The starting design is a nanobody that sits across helices and loops of its target, an ABM domain-containing protein, using all three CDR loops and part of its framework.

Target: MIARIWKGRTKPEHFEEYSQFMRDRAIPDYKSTEGFVKLTFLRRRDEDFAYFELITFWQNMEVIKNFAGDDHDKAKYYPEDKKYLIDFPKEVRHFEVFANERLD

Starting nanobody: QLQLVESGGGLVQPGGSLRLSCEASGFTVSSNDMYWYRQAPGKQRELVAFIKIGGYIGYADSVKGRFTISRDNAKNTVYLQMNSLRPEDTAIYYCVTVELSGDDLVEYWGKGTPVTVSS

The predicted pose of the binder on its target:
């Protein structure tokens, strides 16, 4: 199982609106993609920025390549991201999940 | 260099069909996520359909079952087949993609093709 991690930021006033955009657009897109396992989306803000860390989990790198293209380390953006994001990281990092534990 | 040209819009009666085309130049349609958006007068732009690089397709709930997106890589063209058209589908339809250029996200929009569904 592979984790794909994207980090981004918006102005603080976009904290809720960008979260809602991800709920309405990005999350359904991930859930409909073959080989997607789960996601954990994280946010925080201070006076200067709203920060987002988007962690998606995938069966393997091959399914990530089908989602992201052959250059799978490149970050992918929606047209609406132009409205919210302050900057556009060019790449994302992929990690092998070596432990994945849950308590009820 | 990157250009998107929509065509196929027009006036149609409710229940009718139209096929929109988006011809791309300066890039390959199979190398980008491709989107159809629409904007009705006095409303915000809304997503209609998309086809991702890997071939995954999605639709807005309002058009599911009536609209079909496809692409023809040999013609470098994306299509939107619109069936069972309703007056609510009246809008300008835009072909859209995005690309990183240096450190910036650049949106590429076609000029739009108007669709009017009128009884």
């Amino acid at each position: 199982m592979i984790a794909r991690i994207w980090k981004g930021r918006t102005k603080p006033e976009h904290f809720e609106e960008y979260s809602q955009f991800m709920r309405d657009r990005a999350i359904p897109d991930y859930k409909s993609t073959e080989g997607f396992v789960k996601l954990t989306f994280l946010r925080r803000r201070d006076e200067d920025f709203a920060y987002f860390e988007l962690i998606t989990f995938w069966q393997n790198m091959e399914v990530i390549k089908n989602f992201a293209g052959d250059d799978h380390d490149k970050a992918k953006y929606y047209p609406e991201d132009k409205k919210y994001l302050i900057d556009f990281p060019k790449e994302v990092r992929h990690f092998e999940v070596f432990a994945n534990e849950r308590l009820d | 260099q990157l250009q998107l040209v929509e065509s196929g819009g027009g006036l149609v009666q409710p229940g009718g069909s139209l096929r929109l085309s988006c011809e791309a130049s300066g890039f390959t349609v199979s190398s980008n996520d491709m989107y159809w958006y629409r904007q009705a007068p006095g409303k915000q732009r809304e997503l209609v359909a998309f086809i991702k690089i890997g071939g995954y397709i999605g639709y807005a709930d309002s058009v599911k079952g009536r609209f079909t997106i496809s692409r023809d890589n040999a013609k470098n063209t994306v299509y939107l087949q619109m069936n069972s058209l309703r007056p609510e589908d009246t809008a300008i339809y835009y072909c859209v993609t995005v690309e990183l250029s240096g450190d910036d996200l650049v949106e590429y929009w076609g000029k739009g093709t108007p669709v009017t569904v009128s009884s």

Numbering runs sequentially along each chain, not by an antibody scheme. The nanobody's Y35, Y37, V96 and V98 gather around target P79. CDR2 meets target D29 and N66, while CDR3 lies against target Y77, K82, F88 and K90.

Each variant is compared with the working design, the best so far, and its swaps carry forward only if it does better. All structures and outcomes are computed, not measured in a lab.

What does D33Y+G54L do? In CDR1, D33 forms a salt bridge with target K76; in CDR2, G54 shares a backbone hydrogen bond with target N66.

Prediction: The variant underperforms in silico. Y33 rests against target K76 and hydrogen-bonds to the backbone of target F67, while L54 touches N66 without the hydrogen bond. Losing the charge pair or glycine's flexibility could be responsible.

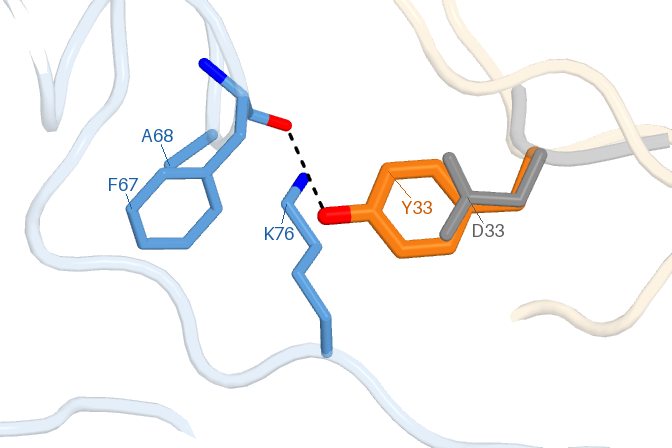
D33Y is shown with the old side chain gray, the new one orange, and target F67, A68 and K76 blue. Dashes in these pictures mark polar contacts in a single prediction; some don't hold up in repeat predictions, and the text doesn't count them.

How does I53L+D104E fare? I53 in CDR2 grazes target A68, G69 and K76, and D104 in CDR3 forms a salt bridge with target K82.

Prediction: Computed binding is essentially unchanged. L53 stays peripheral, and E104 only brushes target F88. The salt bridge and G54's backbone bond both disappear, suggesting that neither is indispensable here.

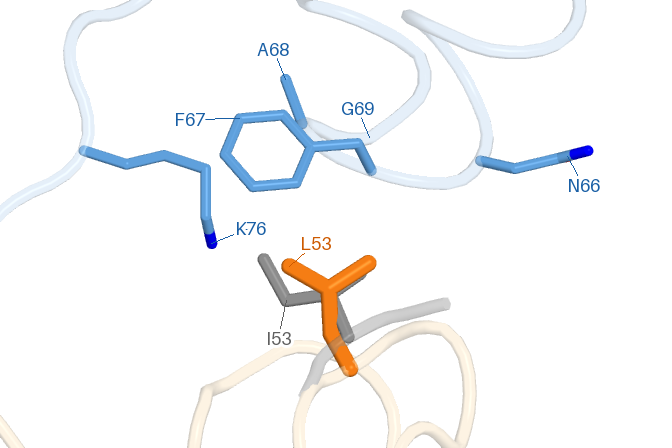
I53L appears beside target N66, F67, A68, G69 and K76.

What about E107D, which shortens a CDR3 side chain lying against target K82?

Prediction: The swap is about neutral in silico. D107 gains a salt bridge with K82, but nanobody L105 loses its backbone hydrogen bond to that lysine, so the effects may cancel.

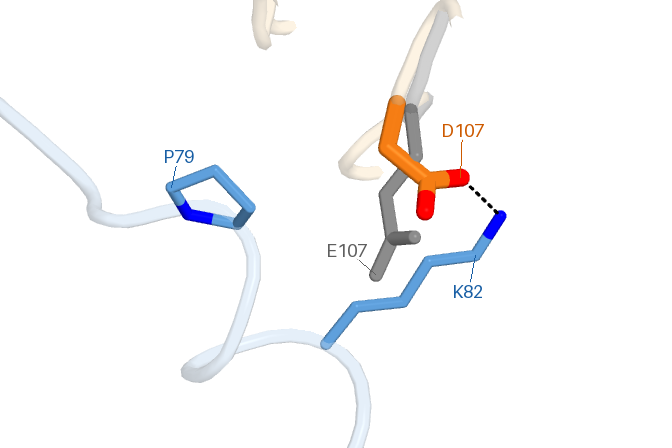
E107D is drawn with target P79 and K82.

What happens with D103S+L105M in CDR3? D103 forms a salt bridge with target K90. L105 contacts target Y77, D81, K82 and F88.

Prediction: This variant outperforms the start in silico and becomes the working design. S103 gives up the salt bridge, and M105 trades contact with target D81 for P79. Nearby, nanobody G102 gains a backbone hydrogen bond to K90, and L100 exchanges target F88 for K74. A flexible methionine and a small serine may let the loop settle better, though neither can be credited alone.

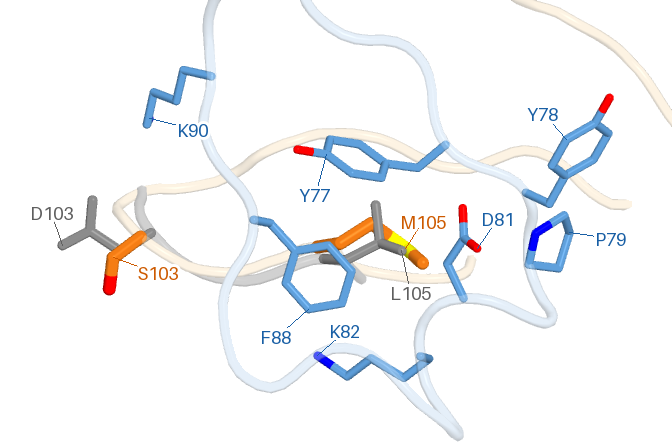
L105M and D103S are shown among target Y77, Y78, P79, D81, K82, F88 and K90.

Where does K52F+E107D lead? K52 in CDR2 forms a salt bridge with target D29 and a hydrogen bond with target Y78. E107 now leans on target P79.

Prediction: Modelled binding is sharply reduced. F52 lies against target F67 and K76 instead, D107 pairs with target K82, and CDR3 loses contacts with target K74 and K90. Since E107D was neutral earlier, suspicion falls on losing the lysine, but this variant does not isolate it.

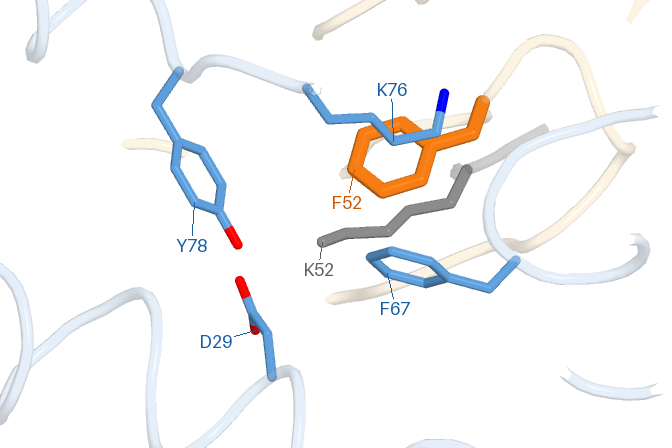
K52F appears with target D29, F67, K76 and Y78.

Does F50M make a difference? This CDR2 phenylalanine rests against target D29.

Prediction: The variant performs about the same in silico. M50 keeps the contact, so a long, flexible hydrophobic side chain can apparently stand in for the ring.

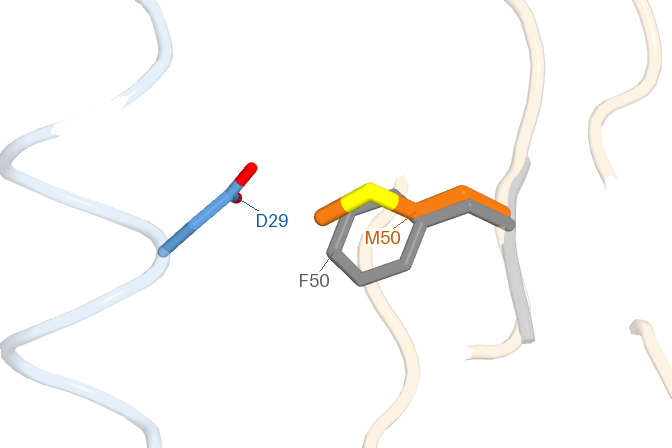
F50M is shown next to target D29.

What is the effect of D104F, at the CDR3 aspartate paired with target K82?

Prediction: The swap is computed to be unfavorable. F104 finds no stable partner, and nanobody M105 loses its backbone bond to K82. The variant containing D104E lost the salt bridge without penalty, so the likelier problem is replacing a negative charge with an unpartnered greasy ring near target lysines.

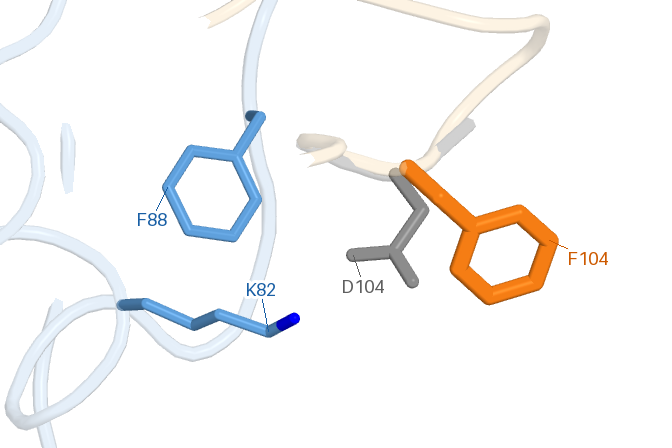
D104F is drawn with target K82 and F88.

How about S101T+E107Y in CDR3? S101 has no consistent target contact, while E107 touches target P79.

Prediction: The variant underperforms badly in silico. No reliable bound arrangement emerges, so contacts cannot explain the drop or assign it to either swap.

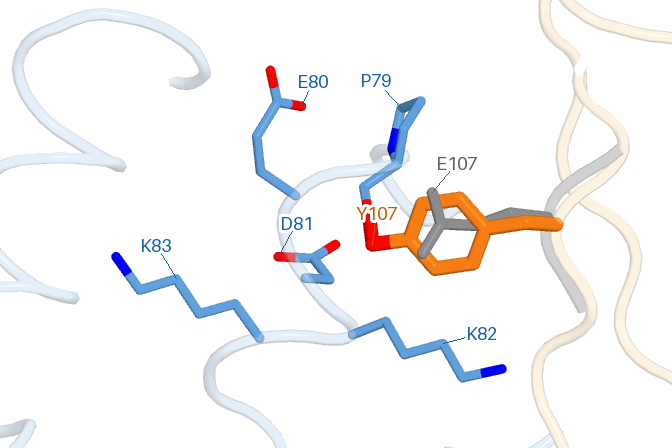
E107Y appears with target P79, E80, D81, K82 and K83.

What comes of Y35W, which enlarges the CDR1 ring lying against target Y78 and P79?

Prediction: Computed binding is improved, and W35 joins the working design. It touches the same target residues, and its broader ring probably covers them more fully. Proline often stacks well against an aromatic face.

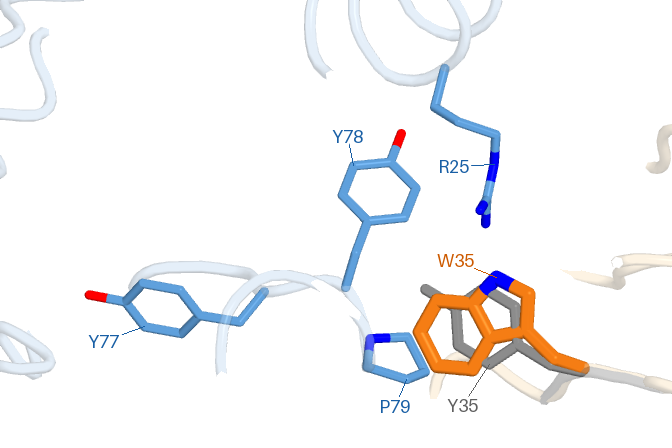
Y35W is shown with target R25, Y77, Y78 and P79.

Does S103N matter? This CDR3 serine only skims target F88.

Prediction: Modelled binding is effectively unchanged. N103 makes the same glancing contact, consistent with an edge position that accepts small, neutral polar residues.

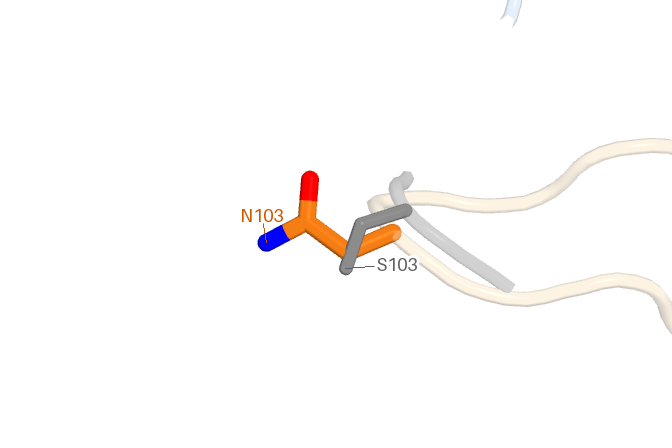
S103N is shown with no target residue close enough to draw.

What does V96L do? V96, at the base of CDR3, sits against target P79.

Prediction: It underperforms the working design in silico. L96 still touches P79, but nanobody Y56 loses a hydrogen bond it had been making to target S32. The longer side chain may nudge the whole nanobody out of position.

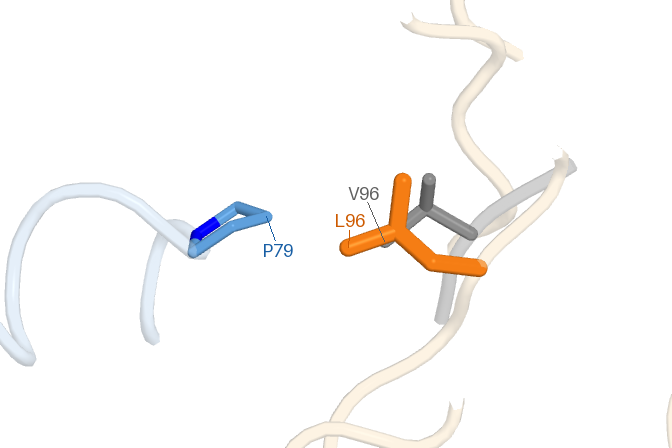
V96L appears beside target P79.

How does K52F behave by itself? In CDR2, K52 still bonds to target D29 and Y78.

Prediction: Expected binding is reduced. F52 touches Y78 but can make neither polar bond, and contacts elsewhere with target R25, S32 and P79 are lost. This supports the inference that the position needs a positive, hydrogen-bonding group facing D29.

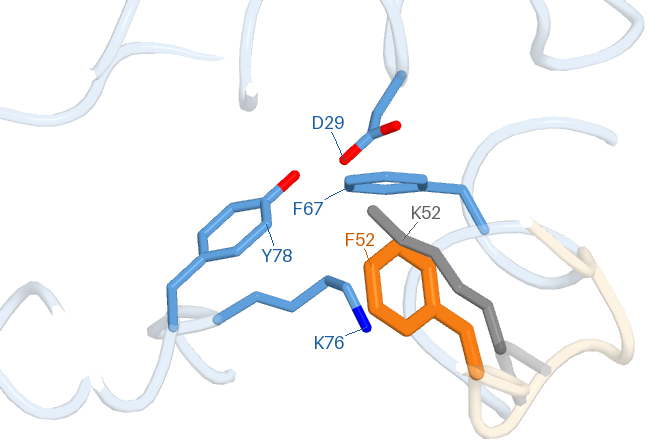
K52F is drawn among target D29, F67, K76 and Y78.

What follows from G102D+E107W in CDR3? G102 currently just brushes target K90, and E107 contacts target P79 and K82.

Prediction: The pair is computed to be unfavorable. D102 makes a backbone hydrogen bond to K90, while W107 bonds to P79's backbone and reaches target F88. However, nanobody L100, D104 and M105 lose their respective contacts with target Y77, K82 and P79. The new interactions seem to cost the loop its existing fit, though either swap could be the cause.

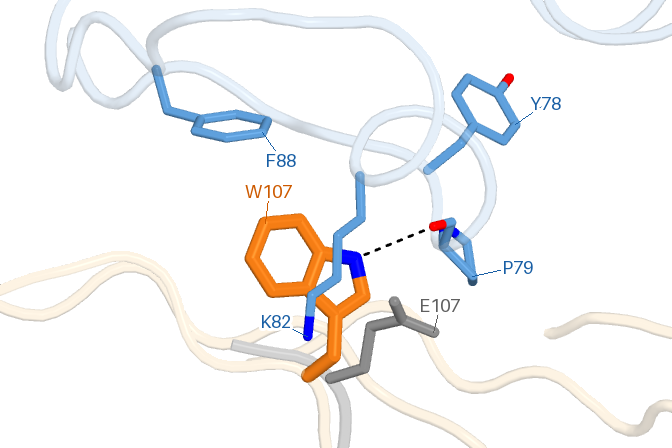
E107W is shown with target Y78, P79, K82 and F88.

What about F50I, which puts a branched side chain where the CDR2 ring meets target D29?

Prediction: The swap underperforms in silico. I50 hardly reaches D29, and the bond from nanobody Y56 to target S32 disappears. Because methionine was tolerated, reach and shape probably matter more than aromaticity.

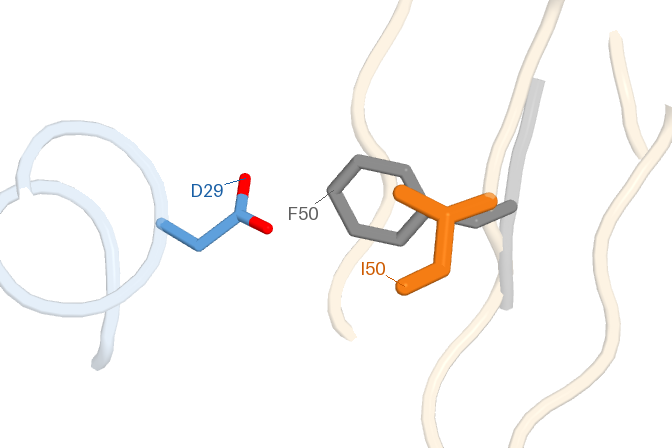
F50I appears next to target D29.

How does M105N fare? This CDR3 methionine nestles among target Y77, P79, D81, K82 and F88, with a backbone hydrogen bond to K82.

Prediction: Modelled binding is reduced. N105 retains only the Y77 and F88 contacts. A short polar amide seems unable to fill a space that leucine and methionine both occupy more fully.

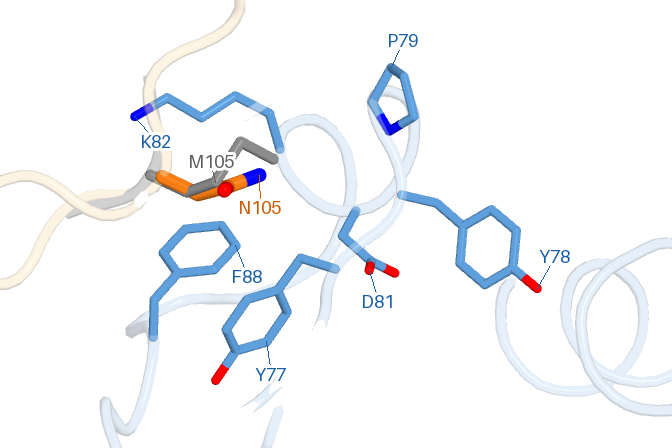
M105N is drawn with target Y77, Y78, P79, D81, K82 and F88.

What happens with Y56H? This CDR2 tyrosine touches target S32 and hydrogen-bonds to it.

Prediction: The swap is computed to be favorable and is kept. H56 bonds to both the side chain and backbone of S32 and also contacts target D29 and T33. The smaller ring, with two nitrogens available for hydrogen bonding, likely fits this helix end more closely.

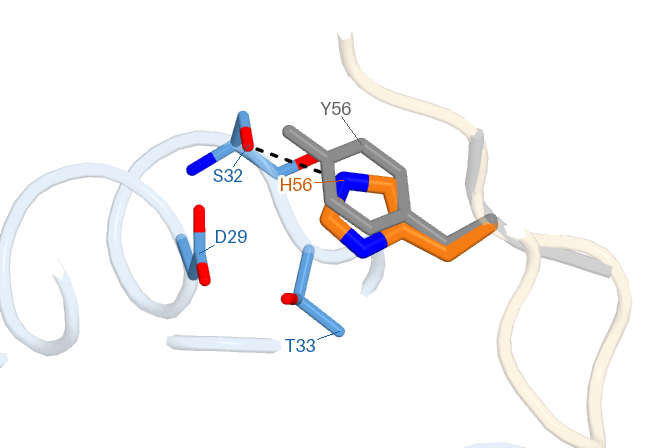
Y56H is shown beside target D29, S32 and T33.

The best design overall is Y35W+Y56H+D103S+L105M. It outperforms the start by a wide margin in silico, and its interface is predicted with confidence.

Final nanobody: QLQLVESGGGLVQPGGSLRLSCEASGFTVSSNDMWWYRQAPGKQRELVAFIKIGGHIGYADSVKGRFTISRDNAKNTVYLQMNSLRPEDTAIYYCVTVELSGSDMVEYWGKGTPVTVSS

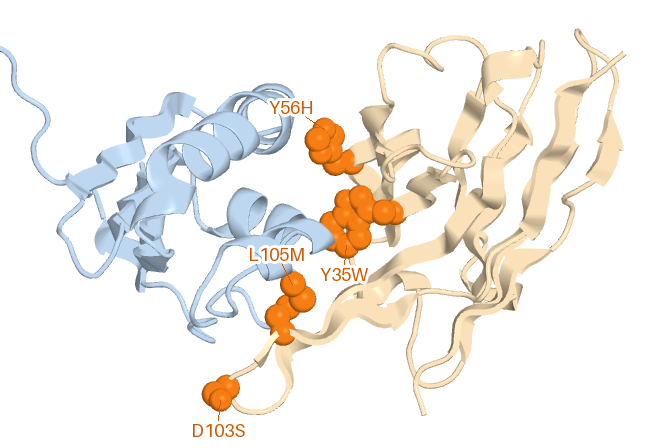
The final complex shows the target in pale blue and the nanobody in pale orange, with side chains that differ from the start as orange spheres.

Against this target, the predictions favor a snug hydrophobic center around target Y77, Y78 and P79. The nanobody supplies a broad aromatic at 35, a compact valine at 96 and a long nonpolar side chain at 105. Its Y37, V98 and L100 also contact this patch, though they were never varied.

Around that center, the favored nanobody has K52 to pair with target D29, phenylalanine or methionine at 50 to reach the same residue, and H56 to hydrogen-bond with target S32. Its acidic D33, E99 and D104 face target K76, K74 and K82, while position 103 accepts serine or asparagine.

The predictions argue against phenylalanine at nanobody positions 52 and 104, isoleucine at 50, leucine at 96 and asparagine at 105. Bulky residues at 33, 54 and 107 also look risky, although they were tried only alongside other swaps. An added contact appears worthwhile only when the surrounding interface keeps its fit.